# Reading an antibody interface with a TIGR04540 family protein

The target is a TIGR04540 family protein from Clostridiaceae, and the sequence used may be just one domain of it.

Target sequence: MRAVYRNPKELATCLKDIVDAHDDDLISYEKMEDRIMKLVEANKEAIYKEKNMSVKISNILGNKREEIINKVVQSKMKPEA

The binder is an antibody Fv, numbered sequentially along each chain.

Starting design: VH: DVQLQESGPSLVKPSQTLSLTCSVTGDSVADDYWSWIRKFPGNRLEYMGYVGLFGLAEYNPSLKSRISITRDTSKNQYYLDLNSVTTEDTATYYCANFGLEYWGQGTLVTVSA VL: DIVLTQSPATLSVTPGNSVSLSCRASQSISNSLHWYQQKSHESPRLLIKFASESVSGIPSRFSGSGSGTDFTLSINSVETEDFGMYFCQQDNTLLDTFGGGTKLEIK

This is the structural model for those sequences.
Amino acid sequence: MRAVYRNPKELATCLKDIVDAHDDDLISYEKMEDRIMKLVEANKEAIYKEKNMSVKISNILGNKREEIINKVVQSKMKPEA
Amino acid sequence: DVQLQESGPSLVKPSQTLSLTCSVTGDSVADDYWSWIRKFPGNRLEYMGYVGLFGLAEYNPSLKSRISITRDTSKNQYYLDLNSVTTEDTATYYCANFGLEYWGQGTLVTVSA
Amino acid sequence: DIVLTQSPATLSVTPGNSVSLSCRASQSISNSLHWYQQKSHESPRLLIKFASESVSGIPSRFSGSGSGTDFTLSINSVETEDFGMYFCQQDNTLLDTFGGGTKLEIK
Repeated sequence: MRAVYRNPKELATCLKDIVDAHDDDLISYEKMEDRIMKLVEANKEAIYKEKNMSVKISNILGNKREEIINKVVQSKMKPEA
Repeated sequence: DVQLQESGPSLVKPSQTLSLTCSVTGDSVADDYWSWIRKFPGNRLEYMGYVGLFGLAEYNPSLKSRISITRDTSKNQYYLDLNSVTTEDTATYYCANFGLEYWGQGTLVTVSA
Repeated sequence: DIVLTQSPATLSVTPGNSVSLSCRASQSISNSLHWYQQKSHESPRLLIKFASESVSGIPSRFSGSGSGTDFTLSINSVETEDFGMYFCQQDNTLLDTFGGGTKLEIK
């Protein structure tokens, strides 16, 4: 897994695969959260426009995966300096 | 600096399995997403599917359950298996990266009795 | 399924003249439309990405425009090396689709 993805479809597909890997019992929930946060922190402006996920990334993920990712981000990024 | 090269048979009989290998240099198969595309006689292109993170793959629904795309990260290769071929599967097969920026040379596979 | 319809199927042009190639999507794909050239016995070559974004190493006579459902590839002052097939491709969905192609040939 690369840290930065400049192609929005690659970035969205990587996020999709992390969620799907957890759903398929390939990785733990904690490992899913860690990998989502690494991608979000390195690609924040590509994934989020203000408070909302980019339309293209949201369309590729679908509603359920987007909701899971948003919940992880909200729970992990709340303590800002 | 990324290079892809297809290899495999040029002739396959109907009902057999078409198996192709893509060898990748200049990038690691483990770290990226890798596609198979084919071009039919008459210049119609079809995106067949990809393999990527965790070895997870997605396939064109038109190929139903006949297709498998897998990888071997120790050999830096990924593979296409297409089962139960017919003459309609005659095409030039390309491997490419996910963004379709780097393509192999293509290999013509003819399905004929 | 997103269907990409390219027109015309064949375009005959005299070198030095300019041409426009059309690609129309069955539903909005925003700017997720890319253009490829393929000459005989060669692999596809990326010309334009994201409807209008230039690609390194591609001559500036190639340009793209459009968004949503209607897209155009423009070639200013066609050169003899430009003859061949042109395809549009979309990646707004998980699995890509391609247009049927336009053959650019000498008049």

The site is mostly helical. It includes the target's K9, E10, T13, K16 and D17, with its N-terminus and K56 nearby. Every structure and binding effect described here is computed, not measured. Each mutant is built on the best design so far and compared with it.

## Around the target's K56, D17 and N-terminus

Would you expect heavy-chain Y50R + light-chain N92F to destabilise the complex? No, predicted stability stays about the same. R50 gives up tyrosine's packing on target T13 and brings a positive charge near target K9. F92 packs on target K56, which asparagine only grazed, while light-chain D91 loses its salt bridge to that lysine. Gains and losses may cancel.

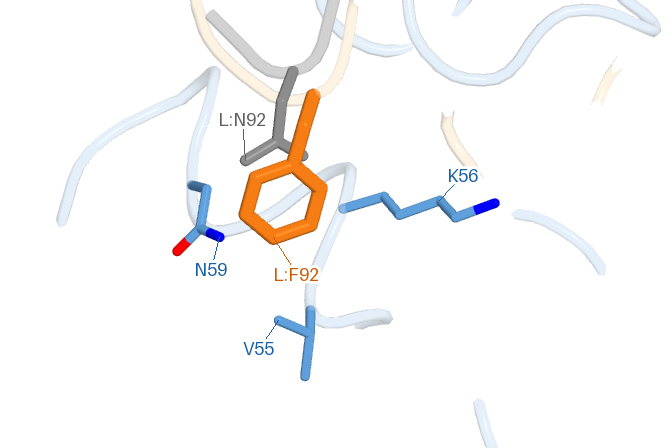
Light-chain N92F near target V55, K56 and N59, with the old side chain gray, the new one orange and target residues blue. Throughout, dashed lines are the polar contacts of just the one model drawn; a bond that most other predictions lack is treated as absent in the text.

Does the heavy-chain L53R mutant gain or lose affinity? It loses predicted affinity. Arginine keeps leucine's contact with target M1 and hydrogen-bonds to target Y5, but no longer packs on target D17. Heavy-chain F54 and L56 also lose contact with target I18 and D17, respectively. The new bond apparently cannot make up for looser CDR-H2 packing.

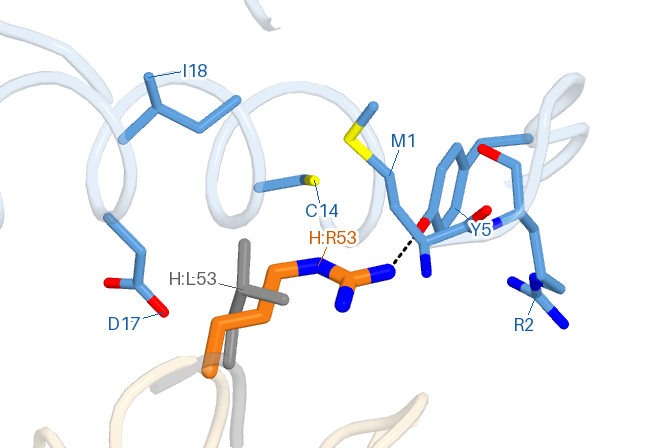
Heavy-chain L53R among target M1, Y5, D17 and I18.

Does light-chain D91Y + L95P improve recognition of the target? No, predicted recognition is far worse, and the mutant cannot be placed reliably. D91 had packed on target K9 and paired with target K56, while L95 only brushed K9. Lost charge, added bulk or proline's constraint on CDR-L3 could each be responsible.

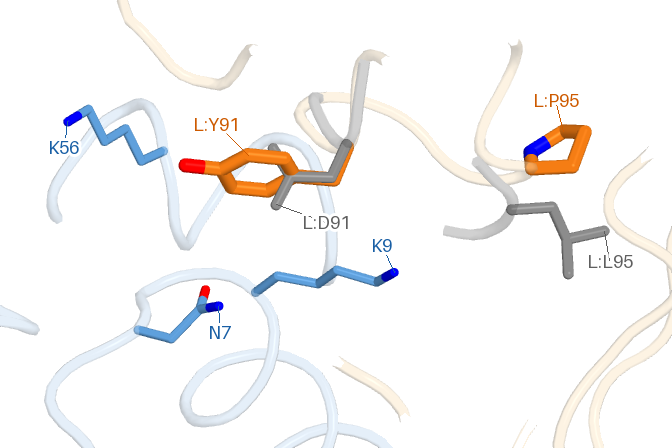
Light-chain D91Y + L95P with target N7, K9 and K56.

How does heavy-chain D31E bind compared with the best design so far? It is predicted to bind about as well. Aspartate skims target M1, R2 and Y5, whereas the longer glutamate hydrogen-bonds to the backbone of M1. A bond at a chain end, which is often mobile, may be worth little.

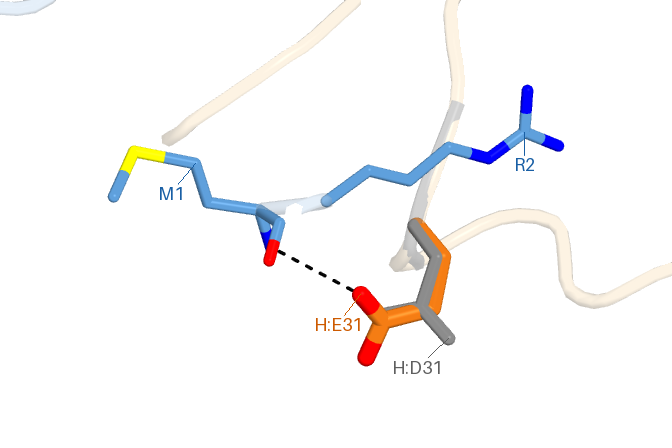
Heavy-chain D31E beside target M1 and R2.

Should heavy-chain L56R + light-chain L94E destabilise the complex? No, computed stability hardly changes. R56 retains leucine's packing on target D17, extends it to D20 and forms a salt bridge with target D24. E94, however, loses leucine's backbone hydrogen bond to target K9 and its packing on target K16. A good charge match on one side may offset lost contact on the other.

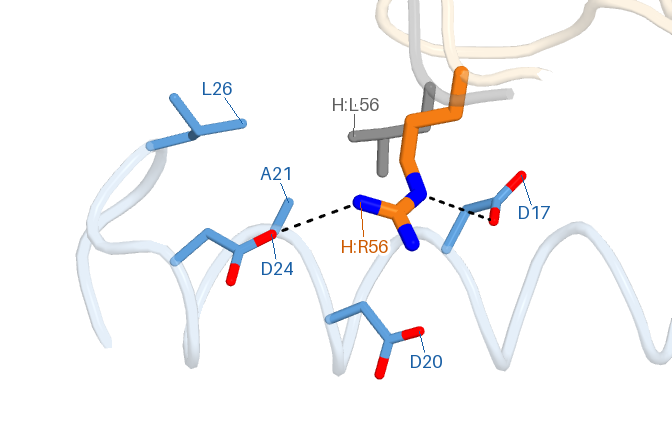
Heavy-chain L56R near target D17, D20 and D24.

Is affinity gained or lost with heavy-chain L53F + light-chain F50E? Predicted affinity falls. F53 stays on target M1 but trades D17 for C14. E50 forms a salt bridge with target K56, where phenylalanine had lightly touched target N7 and P8. The two effects cannot be separated, although losing the D17 contact echoes L53R.

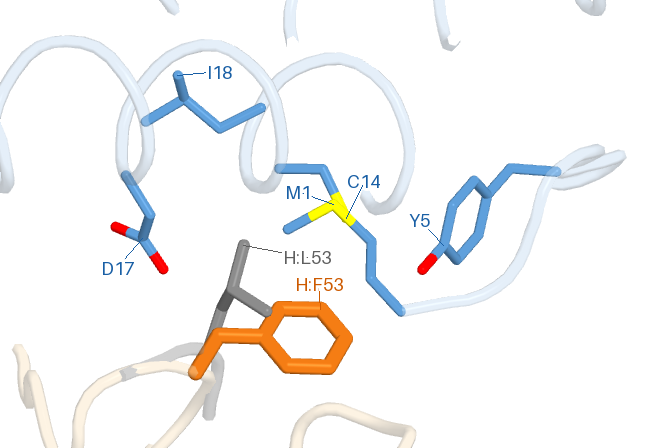
Heavy-chain L53F among target M1, C14 and D17.

## CDR-L3, CDR-H2 and the helices they face

Does light-chain D96W confer better recognition? No, predicted recognition worsens sharply, and no dependable binding pose emerges. Aspartate had formed a salt bridge with target K9. Tryptophan removes that charge and adds a large ring, so poor charge matching, crowding or both may explain the drop.

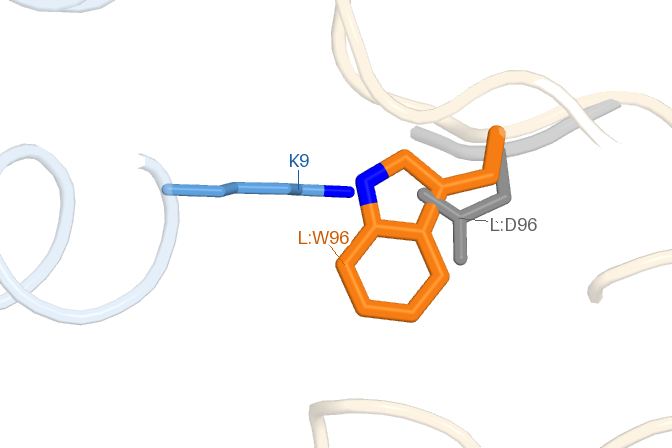
Light-chain D96W beside target K9, with the mutant laid onto the earlier design's pose.

How does light-chain S32N + D96S compare with the best design so far? It is predicted to bind far more weakly, again with an uncertain position on the target. The original S32 hydrogen-bonds to target K56, and D96 pairs with target K9. Since both a small and a large replacement for D96 fare badly, its charge probably matters, though S32N may contribute here.

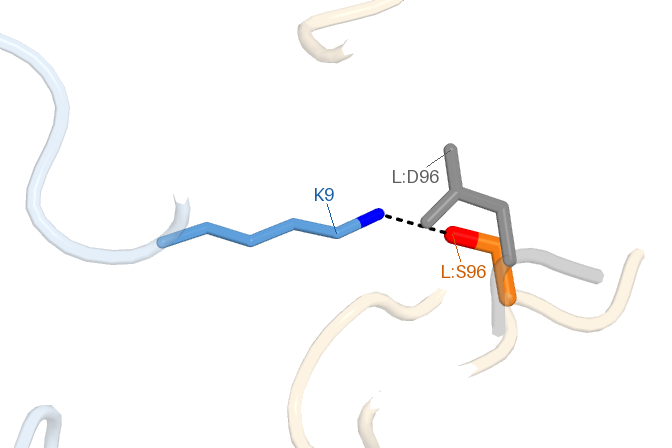
Light-chain D96S beside target K9.

Would heavy-chain Y50W + light-chain L95F destabilise the complex? No, modelled stability is much the same. Tryptophan packs on target T13 as tyrosine did, and F95, like leucine, makes only glancing contact with target K9. The larger side chains seem to fit without adding useful contact.

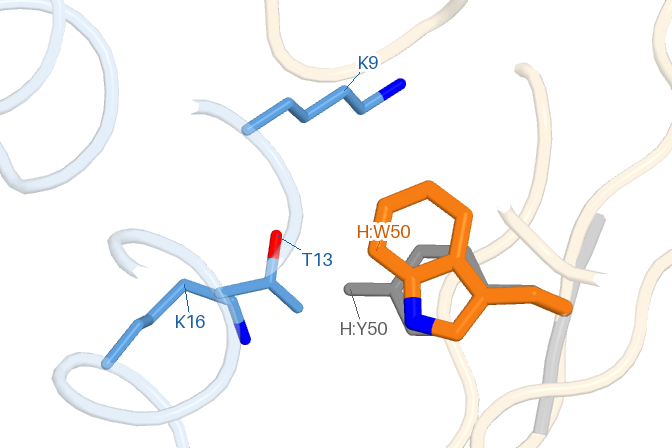
Heavy-chain Y50W near target K9, T13 and K16.

Does light-chain L94Q + L95Q gain or lose affinity? Neither, as predicted affinity is about unchanged. Q94 loses leucine's backbone bond to target K9 and firm contact with target K16, merely brushing these and their neighbours. Q95 has no lasting contact, and light-chain D91 stops packing on K9. The contacts do not explain why this costs so little.

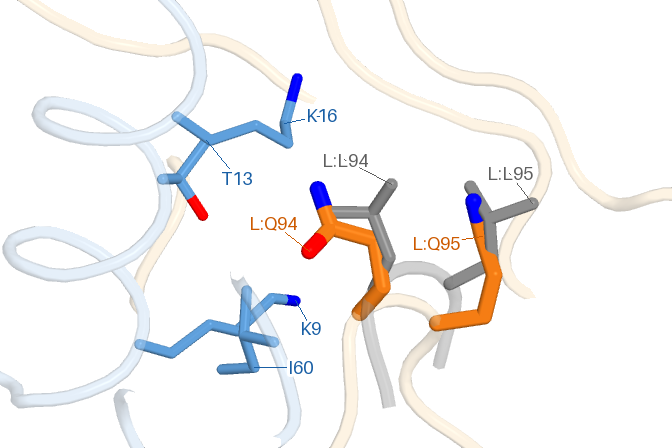
Light-chain L94Q + L95Q with target K9, T13, K16 and I60.

Does heavy-chain E58S + light-chain L94R improve recognition? No, predicted recognition worsens. S58 loses glutamate's salt bridge to target K16, along with an unfavourable approach to target D20. R94 leaves target K9 and K16 to pack on I60 and hydrogen-bond to the backbone of I60 and L61, close to the positive target R65. Light-chain D91 also loses its bridge to target K56. Other replacements at light-chain 94 were tolerated, so poorer overall charge matching is a plausible cause.

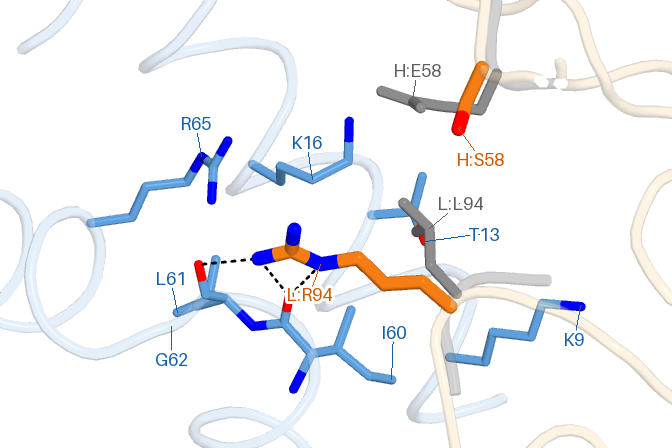
Light-chain L94R + heavy-chain E58S with target K16, I60, L61 and R65.

How well does heavy-chain F54L + L56I bind relative to the best design so far? Predicted binding is much weaker, and no trustworthy pose is found. F54 had lain against target D17, I18, A21 and R35, with L56 also on D17. Leucine may cover this patch less well than a flat ring, or isoleucine's branching near the backbone may disturb the loop.

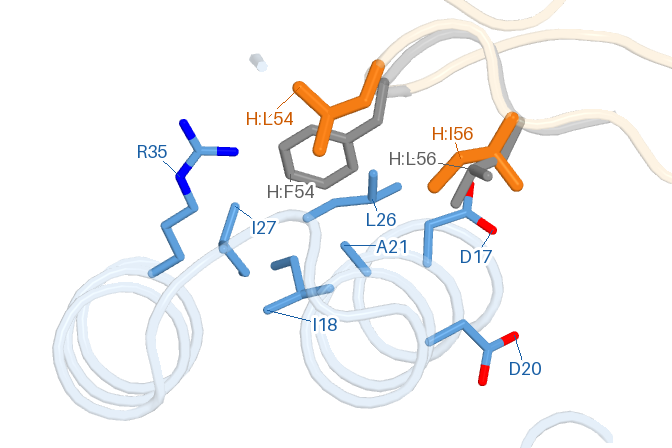
Heavy-chain F54L + L56I near target D17, I18, A21 and R35.

## CDR-H1, CDR-H3 and the light-chain edge

Would you expect heavy-chain D32W + light-chain N92M to destabilise the complex? No, it is predicted to be more stable, and this becomes the best design so far. D32 had paired with target R2 but sat near the like-charged target E10. Tryptophan packs on both and on Y5, while heavy-chain D27 and D31 take over pairing with R2. M92 packs on target K56, which asparagine barely reached, and its backbone hydrogen-bonds to target N59. Either mutation, or both, could supply the gain.

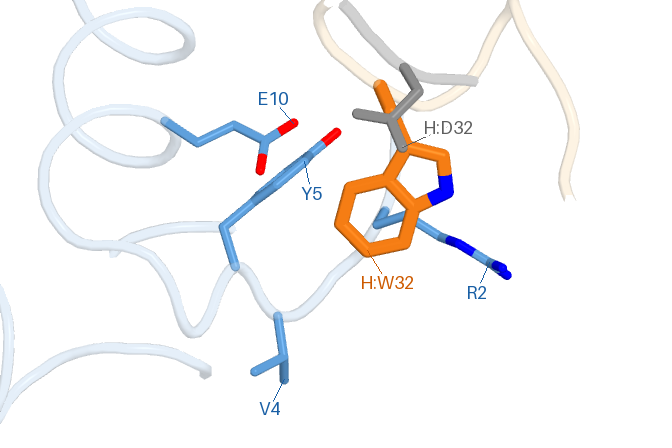
Heavy-chain D32W among target R2, Y5 and E10.

Does heavy-chain F98V + G99K gain or lose affinity? It loses a great deal of predicted affinity. F98 spans target K9, E10 and T13, but the short valine reaches only E10. K99 packs on target N7 and E10, where glycine only grazed N7. Heavy-chain Y33 also loses contacts with target E10 and T13. Reduced coverage or the loss of glycine's flexibility could be to blame.

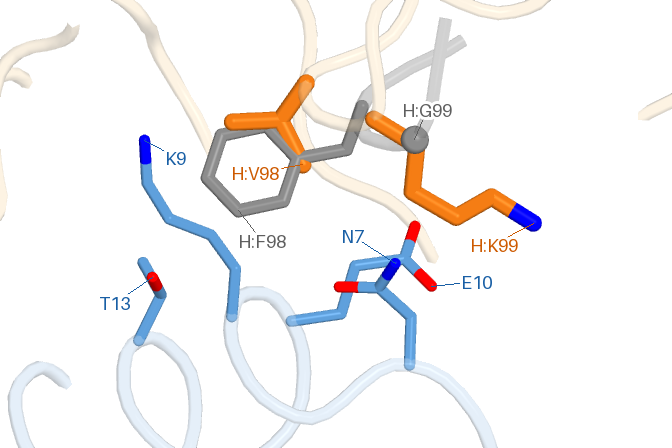
Heavy-chain F98V + G99K with target N7, K9, E10 and T13.

Does heavy-chain F98L + light-chain S30D improve recognition? Yes, predicted recognition improves, and both mutations are carried forward. Leucine keeps all of phenylalanine's partners, target K9, E10 and T13, so a ring seems unnecessary. D30 just brushes target V55, where serine had no steady contact. Heavy-chain Y50, L53 and F54 gain contacts with target K16, D17 and I27, respectively, while heavy-chain D31 and Y33 lose some. The interface may settle better, but neither mutation can be credited alone.

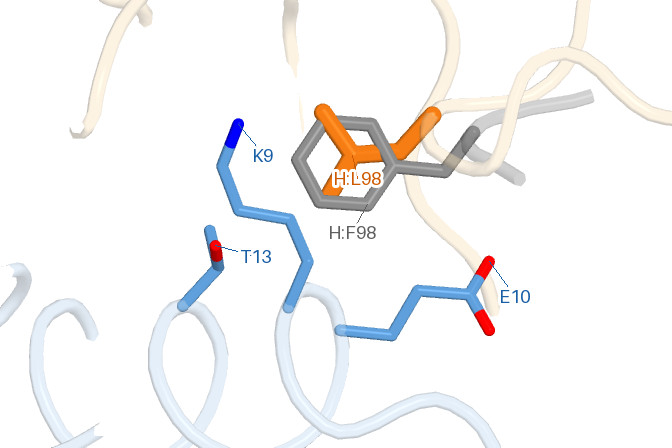
Heavy-chain F98L against target K9, E10 and T13.

How does light-chain M92Y bind compared with the best design so far? It is predicted to bind far more weakly. Methionine packs on target V55 and K56 and makes a backbone bond to N59, whereas tyrosine only packs on N59. Hydrogen bonds from light-chain S32 to target K56 and light-chain T93 to target K9 also vanish. Flexible methionine seems to fit better here, although phenylalanine's tolerance in an earlier mutant argues against excluding all rings.

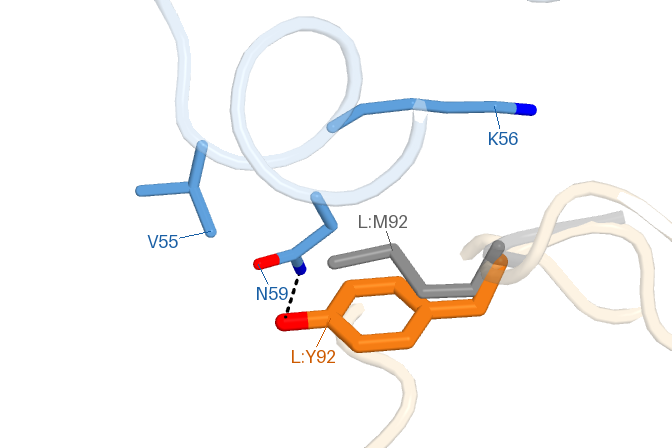
Light-chain M92Y near target V55, K56 and N59.

Should heavy-chain Y33L destabilise the complex? No, predicted stability rises, making this the best design so far. Leucine keeps the packing on target T13 and C14 but gives up tyrosine's packing and hydrogen bond with target D17. Heavy-chain Y50 now bonds to D17, and heavy-chain L53 reaches C14. The smaller side chain may let its neighbours fit more closely.

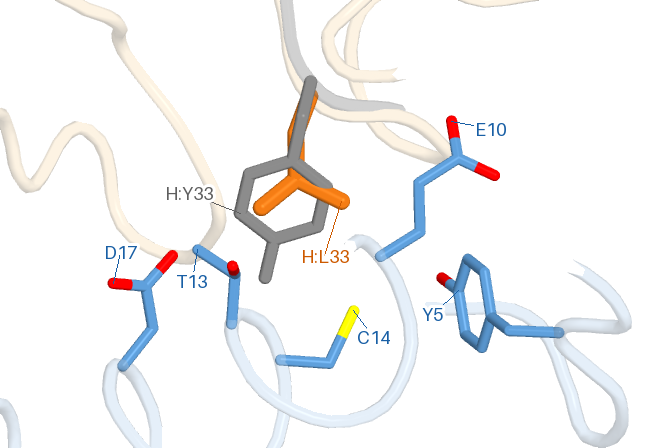
Heavy-chain Y33L near target T13, C14 and D17.

Is affinity gained or lost with heavy-chain L33Y + L53F? Predicted affinity drops steeply. The restored Y33 regains target D17 and bonds to the backbone of target T13 and C14, but heavy-chain Y50 loses its bond to D17. F53 keeps target M1 and C14 while losing leucine's packing and backbone bond with D17. Undoing Y33L probably costs something, and every mutant replacing L53 has lost its D17 contact and fared worse.

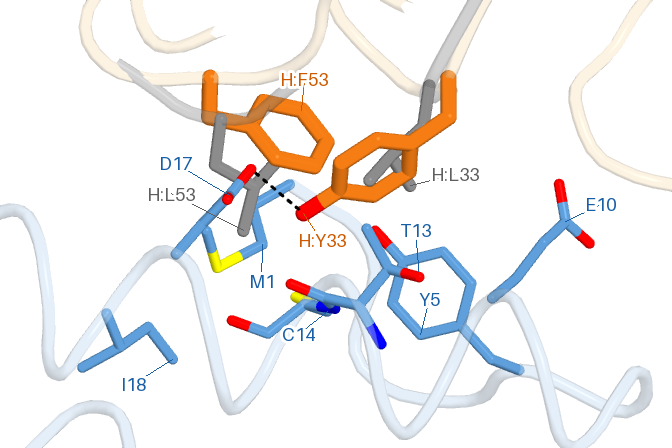
Heavy-chain L33Y + L53F with target M1, T13, C14 and D17.

## What this target wants from a binder

The best design overall carries heavy-chain D32W + Y33L + F98L and light-chain S30D + N92M. It is predicted to bind far better than the starting design, with a confidently modelled interface.

Final design: VH: DVQLQESGPSLVKPSQTLSLTCSVTGDSVADWLWSWIRKFPGNRLEYMGYVGLFGLAEYNPSLKSRISITRDTSKNQYYLDLNSVTTEDTATYYCANLGLEYWGQGTLVTVSA VL: DIVLTQSPATLSVTPGNSVSLSCRASQSIDNSLHWYQQKSHESPRLLIKFASESVSGIPSRFSGSGSGTDFTLSINSVETEDFGMYFCQQDMTLLDTFGGGTKLEIK

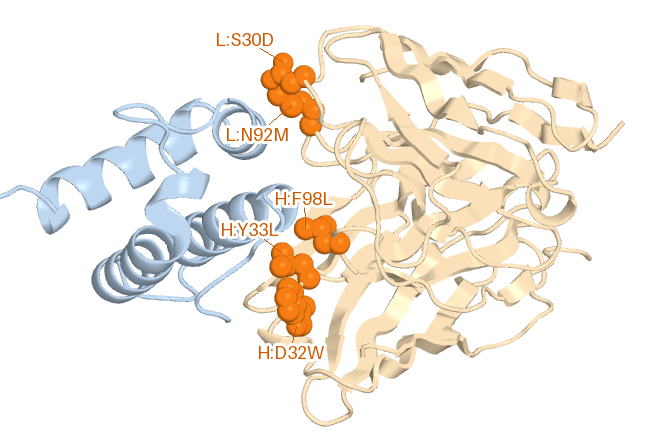
The whole final complex, with the target pale blue, the binder pale orange and side chains that differ from the start as orange spheres.

The predictions favor close nonpolar packing by the heavy chain. Leucines at 33, 53 and 98 cover the target helix from K9 to D17, W32 lies against target R2, Y5 and E10, and F54 covers target I18, A21, I27 and R35. Heavy-chain Y50 supplies hydrogen bonds to target K16 and D17.

They also favor acidic partners for the target's lysines: light-chain D96 for K9 and, less certainly, light-chain D91 for K56 and heavy-chain E58 for K16. Beside target V55 and K56, they favor a flexible methionine at light-chain 92. Heavy-chain 31 and 50 and light-chain 94 and 95 appear more forgiving.

The clearest things to avoid are losing the acid at light-chain 96, tyrosine at light-chain 92, and arginine or phenylalanine at heavy-chain 53. Shrinking heavy-chain F54 or putting valine at heavy-chain 98 also looks risky, though each was tested only alongside another mutation.